User: A helix-borne tyrosine stands out in the site on my target, a DUF2769 domain-containing protein from Methanomicrobiales.

The target: MDKFEETILSMWGMTPKDREESDGKFAALCTCPSCPTYTACAQDARELLFCLKGKSFLCISEEKGCLCPSCPVTAEYGFRHTLFCRRGNEKTQRYEHGLWGTKMI

The starting 64-residue minibinder: SLSKKERRRLYRQVLFYYRIIMDSKSLKMREYARFRMLELLAKYDLIGIYKQVKNEVDEEYNNQ

Predicted structure:
Amino acid sequence: MDKFEETILSMWGMTPKDREESDGKFAALCTCPSCPTYTACAQDARELLFCLKGKSFLCISEEKGCLCPSCPVTAEYGFRHTLFCRRGNEKTQRYEHGLWGTKMI
Amino acid sequence: SLSKKERRRLYRQVLFYYRIIMDSKSLKMREYARFRMLELLAKYDLIGIYKQVKNEVDEEYNNQ
Repeated sequence: MDKFEETILSMWGMTPKDREESDGKFAALCTCPSCPTYTACAQDARELLFCLKGKSFLCISEEKGCLCPSCPVTAEYGFRHTLFCRRGNEKTQRYEHGLWGTKMI
Repeated sequence: SLSKKERRRLYRQVLFYYRIIMDSKSLKMREYARFRMLELLAKYDLIGIYKQVKNEVDEEYNNQ
């Protein structure tokens, strides 16, 4: 079990208030607003933390770089993947990777 | 763990997205449905349901 899996398991005991505080903490650490791939559309929609919340479906359509490897949120959670705004959150990308030897569409 | 009711609902949701992936003429709609389905599969760990849906739809197409 790696750091990400341990972290996700530890979050199951969190109250809604604890989760809200955690979300606020990580939103402040999120470097996506400084990323060349981030757009004015995403800023207006207040899209953040794609690594946890999932890909941008409307606002981010073009890859122009990725700051996720140096993002404090990556260090805190121990993410293996990047480009979450384009490819989905860490859990989703892990699930897709695990299905790689499976015939999917 | 999932109840029988929740499992039936998730089966219908996965089936809904899978049919869009297979049937939509819009590349954008197929890509959207693919990502939404993948998020759903990951959230609830639905590989079994995905395989059942795929088999059902593939069999339907083979009968045409």

How do they meet?

Model: Every structure and binding outcome here comes from computational prediction, not measurement. That tyrosine, target Tyr95, meets the end of the binder's second helix, the following loop and the start of the third helix. Earlier turns of the second helix lie against Phe57, in a target loop.

User: Binder Leu46, in the loop, makes a backbone hydrogen bond to target Tyr95. Could L46M boost binding?

Model: No, it is predicted to reduce binding. The mutant has no reliable bound arrangement, so contacts cannot explain why.

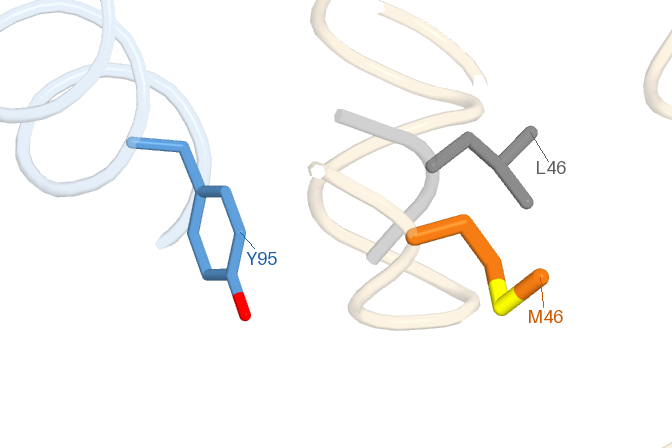
L46M near target Tyr95, with the old side chain gray, the new one orange and target residues blue. Throughout, dashed lines are the polar contacts of just the one model drawn; the discussion ignores those that don't recur across predictions.

User: Binder Leu38, in the second helix, rests against target Glu96. Say whether L38F raises binding.

Model: It does in the prediction, and this mutant becomes the current lead. Phe38 keeps target Glu96 and adds Tyr95, Leu99 and Trp100, so the larger ring probably fills this mostly hydrophobic patch better. Binder Ile21, Arg34 and Met37 also settle against Trp100, although Ile21 leaves target Ile105, binder Tyr50 leaves target Met104, and binder Ile47 loses its backbone bond to Tyr95.

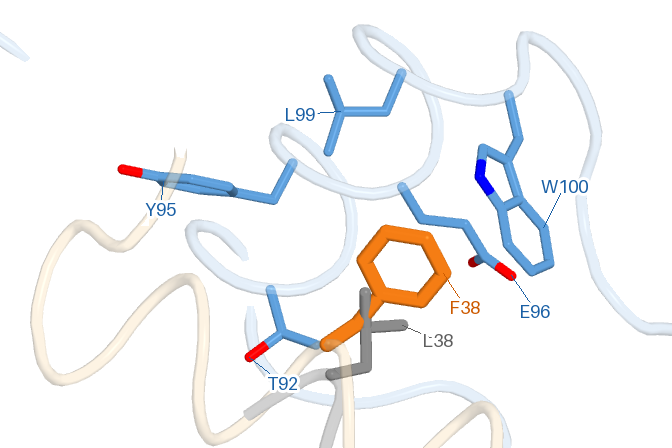
L38F among target Thr92, Tyr95, Glu96, Leu99 and Trp100.

User: Binder Lys28, early in the second helix, has no lasting target contact. Evaluate the effect of K28R on affinity.

Model: There is no discernible effect on predicted affinity. Arginine finds no steady partner either, and the current lead keeps lysine.

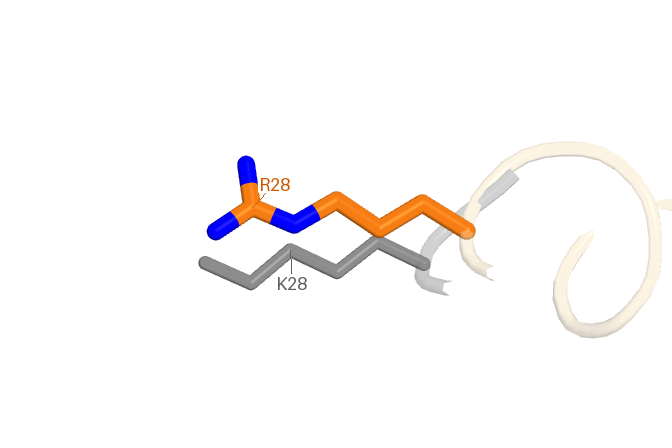
K28R, with no target residue near enough to show.

User: Binder Phe35, in the second helix, touches target Lys55, Phe57, Arg87 and Met104. Does F35D improve recognition of the target?

Model: Yes, predicted recognition improves, and F35D joins L38F in the current lead. Asp35 stays against Lys55 and Phe57 and forms a salt bridge with Lys55, while binder Arg34 reaches target Ile105. A smaller side chain may fit better here, with the charge pairing a possible bonus.

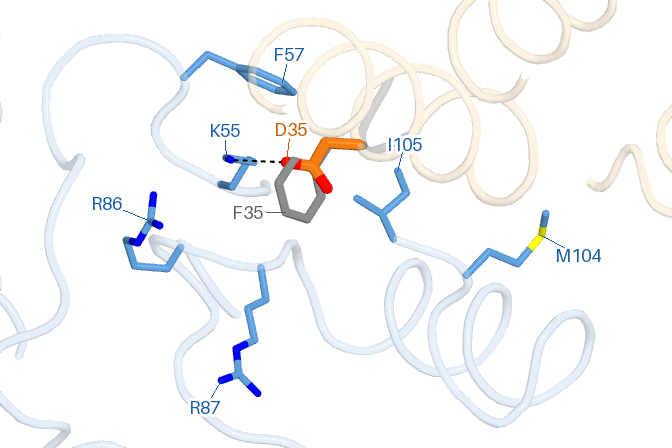
F35D with target Lys55, Phe57, Arg86, Arg87, Met104 and Ile105.

User: Binder Lys28 still lacks a steady target partner. Could K28R boost binding in this background?

Model: No, predicted binding falls sharply. Arg28 again makes no lasting contact, leaving the drop unexplained. A mutation that is neutral in one background need not be in another.

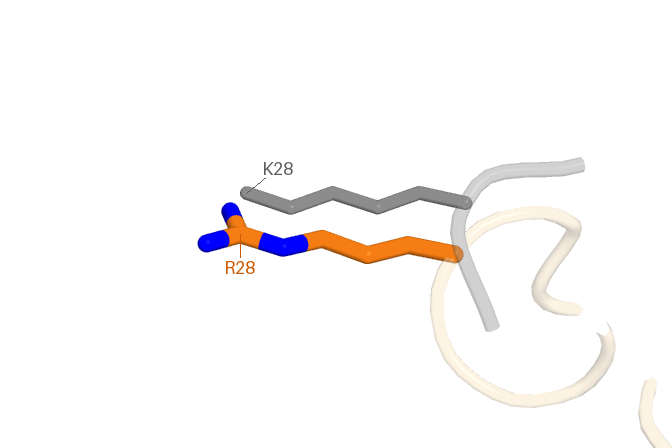
K28R on the binder, with no target residue in range.

User: Binder Asp35 pairs with target Lys55 and touches Phe57, while binder Leu46 only grazes target Tyr95. Say whether D35V with L46M raises binding.

Model: It doesn't; it lowers predicted binding. Val35 touches target Lys55, Phe57 and Arg87, the backbones of binder Met46 and Ile47 bond to Tyr95, and binder Glu31 pairs with target Arg86. The Lys55 salt bridge disappears, as does one between binder Asp45 and target Lys91. L46M fares poorly alone in the starting design and may contribute, but this pair cannot separate the effects.

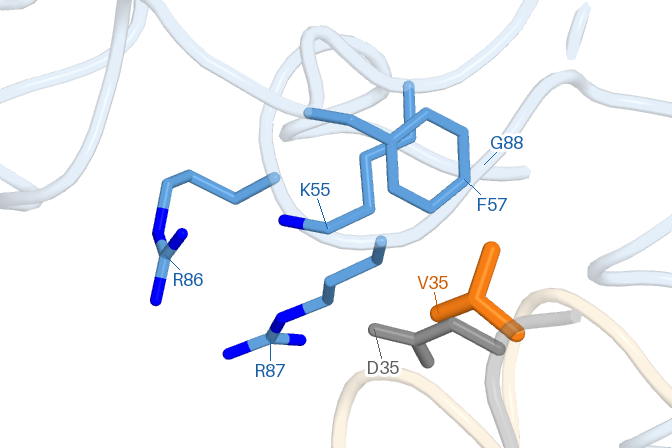
D35V with target Lys55, Phe57, Arg86, Arg87 and Gly88.

User: Binder Asp45, in the loop, has that bridge to target Lys91 and a hydrogen bond to Tyr95. Evaluate the effect of D45R on affinity.

Model: Predicted affinity decreases greatly, and no dependable pose emerges. Reversing the charge plausibly turns attraction to Lys91 into repulsion.

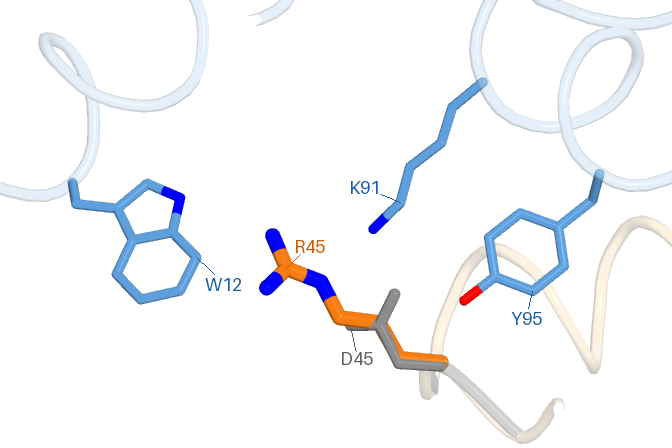
D45R laid onto the earlier design's pose, with target Trp12, Lys91 and Tyr95.

User: Binder Arg34, in the second helix, lies against target Trp100 and Ile105, near the similarly charged Lys103. Does R34L improve recognition?

Model: No, computed recognition worsens severely, and the binder's placement becomes uncertain. Any relief from repulsion seems outweighed by losing arginine's reach and its flat, charged end, which suits a tryptophan ring.

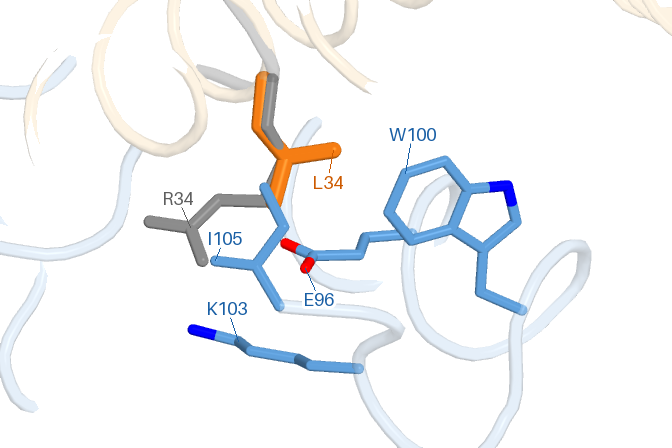
R34L overlaid on the earlier pose, with target Glu96, Trp100, Lys103 and Ile105.

User: In the same helix, binder Tyr32 touches target Phe57. Binder Ala42 nestles against target Lys91, Thr92 and Tyr95, with a backbone hydrogen bond to Lys91. Could Y32I with A42S boost binding?

Model: No, the pair is expected to reduce binding greatly, and it yields no trustworthy pose. A polar hydroxyl may be unwelcome in alanine's snug spot, but either mutation could be responsible.

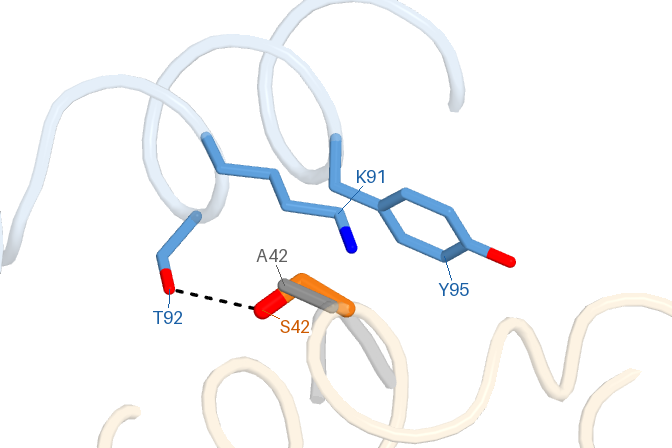
A42S beside target Lys91, Thr92 and Tyr95.

User: Binder Glu39, also in the second helix, leans on target Phe57. Say whether E39S raises binding.

Model: It doesn't; modelled binding is far lower. Ser39 merely brushes target Thr92, and binder Met37 loses target Trp100. Serine is probably too short to cover Phe57.

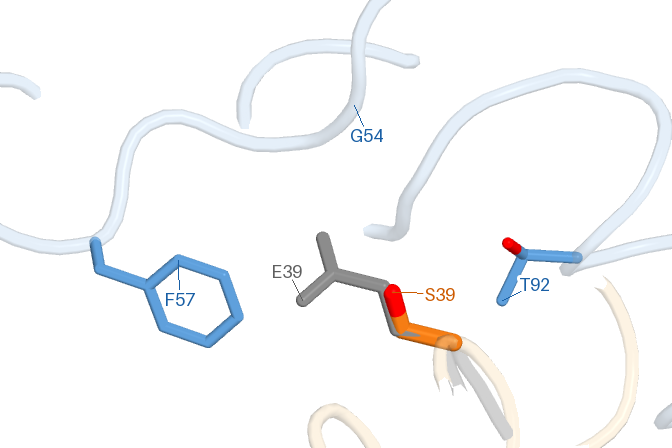
E39S with target Gly54, Phe57 and Thr92.

User: Binder Arg34 touches target Trp100 and Ile105, and binder Leu41, late in that helix, touches target Tyr95. Evaluate the effect of R34I with L41P on affinity.

Model: Predicted affinity decreases steeply, with no clear docking arrangement. Proline may disrupt the helix, and isoleucine may share leucine's shortcomings at position 34, but their separate costs are unknown.

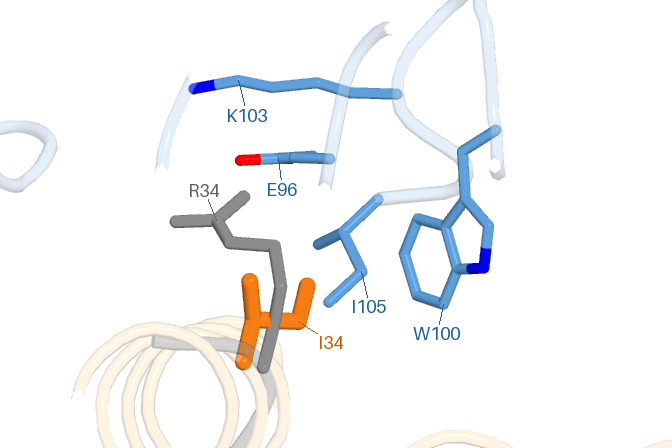
R34I placed on the earlier pose, with target Glu96, Trp100, Lys103 and Ile105.

User: Binder Arg36, midway along the second helix, rests on target Phe57. Does R36E improve recognition?

Model: No, predicted recognition is much worse, and the pose is unresolved. Arginine's long, positive side chain may suit the aromatic ring in a way glutamate cannot.

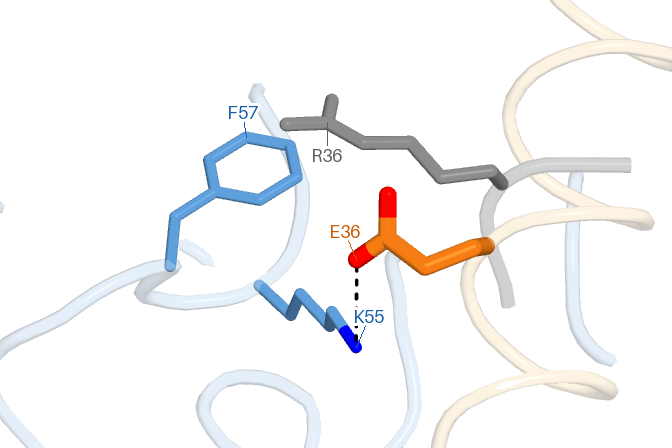
R36E near target Lys55 and Phe57.

User: Binder Asp35 meets target Lys55 and Phe57, and binder Leu41 meets target Tyr95. Could D35M with L41M boost binding?

Model: No, computed binding drops heavily, without a credible pose. Long, flexible methionines may fit these spots poorly, though neither mutation is isolated.

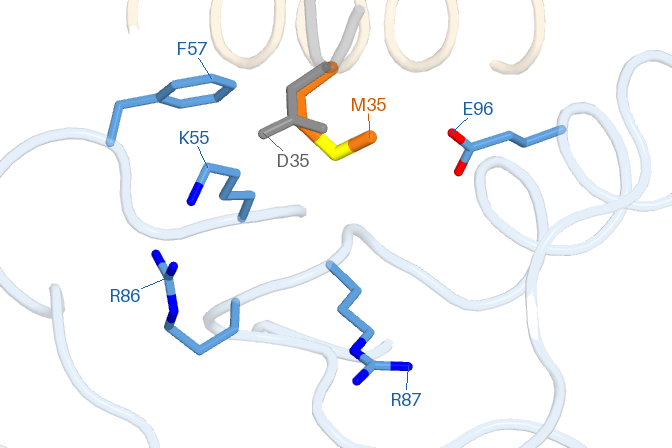
D35M with target Lys55, Phe57, Arg86, Arg87 and Glu96.

User: Return to binder Arg36, against target Phe57. Say whether R36F raises binding.

Model: It doesn't; it lowers predicted binding greatly. No reliable pose supports ring stacking. Taken with R36E, this suggests that arginine's reach or positive charge matters.

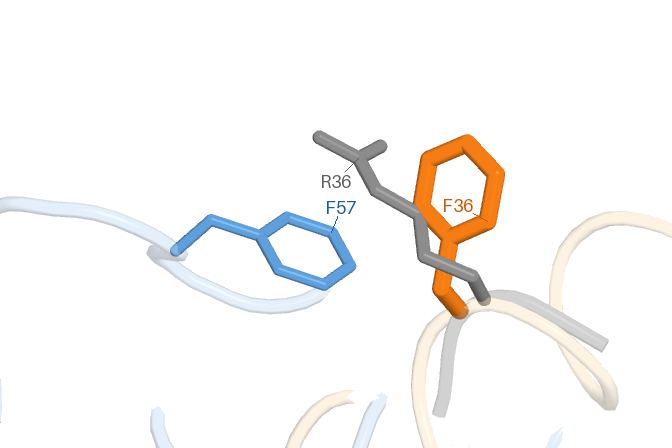
R36F beside target Phe57.

User: Binder Leu41 sits against target Tyr95. Evaluate the effect of L41R on affinity.

Model: Expected affinity decreases sharply, and the binder cannot be placed with confidence. Arginine probably spoils a hydrophobic contact while bringing positive charge near target Lys91.

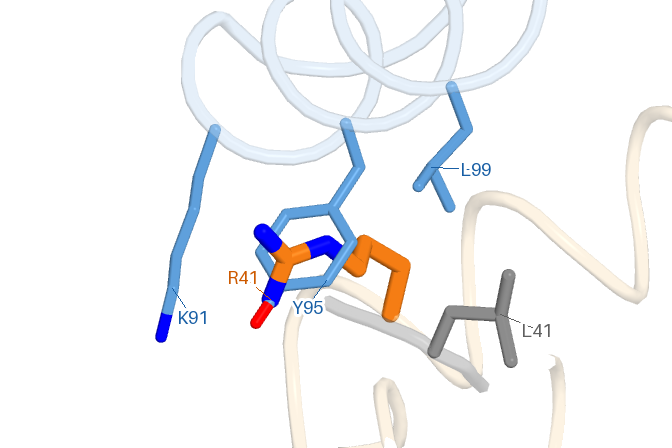
L41R superimposed on the earlier pose, with target Lys91, Tyr95 and Leu99.

User: Binder Ala42 tucks against target Lys91, Thr92 and Tyr95. Does A42I improve recognition?

Model: No, modelled recognition is far worse, with no settled pose. There is probably too little room against the target helix for a bulky, branched side chain.

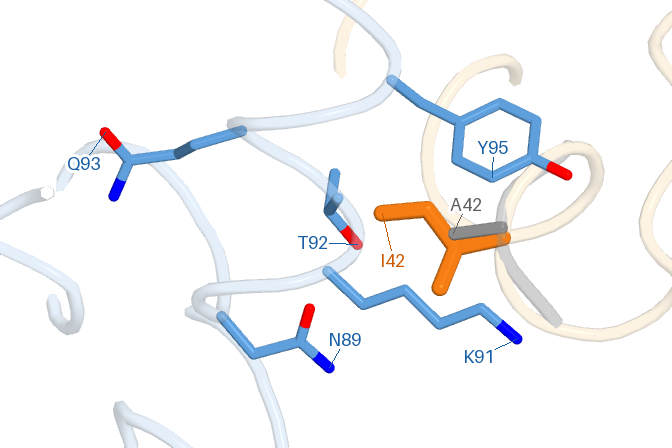
A42I laid onto the earlier pose, with target Asn89, Lys91, Thr92, Gln93 and Tyr95.

User: Binder Tyr32 and Asp35 both touch target Phe57, and Asp35 pairs with target Lys55. Could Y32I with D35V boost binding?

Model: Yes, it is predicted to, and both mutations enter the current lead. Ile32 keeps Phe57, and Val35 touches target Lys55, Phe57 and Arg87. Binder Glu31 pairs with target Arg86, and the backbones of binder Leu46 and Ile47 bond to target Tyr95. The salt bridges to target Lys55 and Lys91 go, as does binder Ala42's contact with target Thr92.

Compact hydrophobic side chains may suit the Phe57 surface, but neither mutation earns the credit alone. Each also appears in a poorer pair, and D35V with L46M gains similar contacts, so contacts explain this only partly.

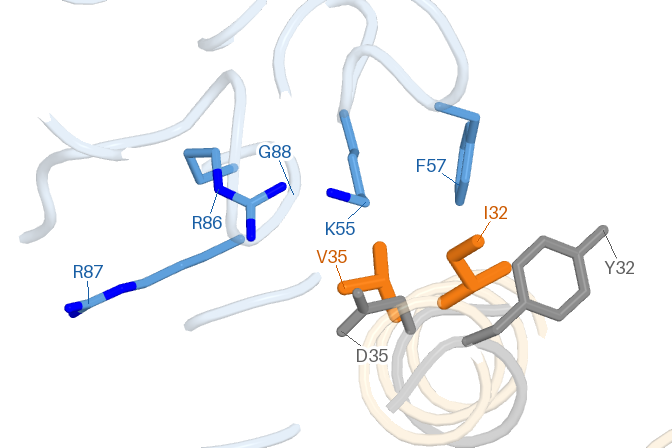
D35V and Y32I with target Lys55, Phe57, Arg86, Arg87 and Gly88.

User: Binder Lys28 has no steady target contact, and binder Leu46 bonds through its backbone to target Tyr95. Say whether K28R with L46M raises binding.

Model: It doesn't; predicted binding is far lower. Arg28 just skims target Phe57 and Met46 keeps the backbone bond, so the contacts offer no clear cause.

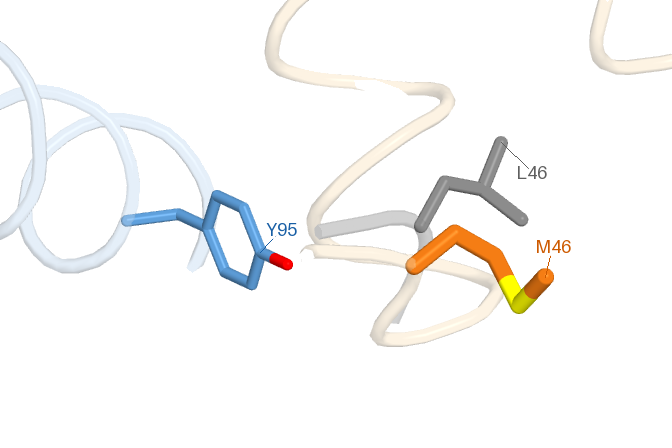
L46M beside target Tyr95.

User: Which design comes out best overall?

Model: The one carrying Y32I, F35V and L38F relative to the start. It is predicted to bind far better than the starting design, with a confidently modelled interface.

Its sequence: SLSKKERRRLYRQVLFYYRIIMDSKSLKMREIARVRMFELLAKYDLIGIYKQVKNEVDEEYNNQ

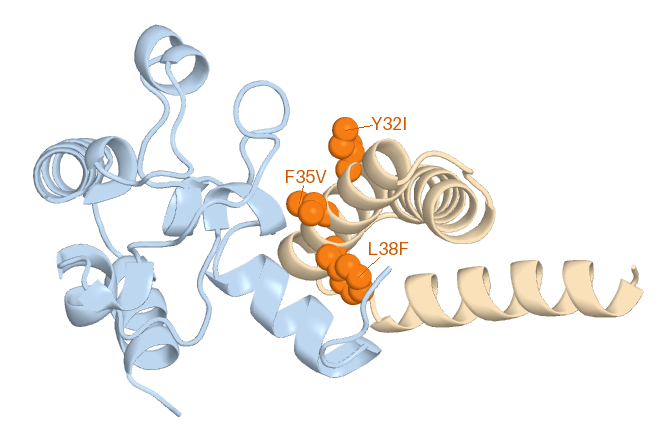
The whole final complex, target pale blue and binder pale orange, with side chains that differ from the start as orange spheres.

User: What does this target want from a binder?

Model: Along the target helix, the predictions favor an aromatic ring at binder position 38, against target Tyr95, Glu96, Leu99 and Trp100. Binder Arg34 pairs with Glu96 and joins binder Ile21, Met37 and Tyr50 around Trp100. Around Tyr95, they favor a binder with hydrophobic Leu41, small Ala42, acidic Asp45, and backbone hydrogen bonds from Leu46 and Ile47.

At target Phe57, they favor binder Ile32 and Val35 together, alongside the long side chains of Arg36 and Glu39, with binder Glu31 pairing with target Arg86 nearby.

In the binder, they argue against positive charge at 41 or 45, bulk at 42, a short side chain at 39, methionine at 46, and replacing arginine at 34 or 36. Even conservative K28R brings no predicted benefit and can be costly.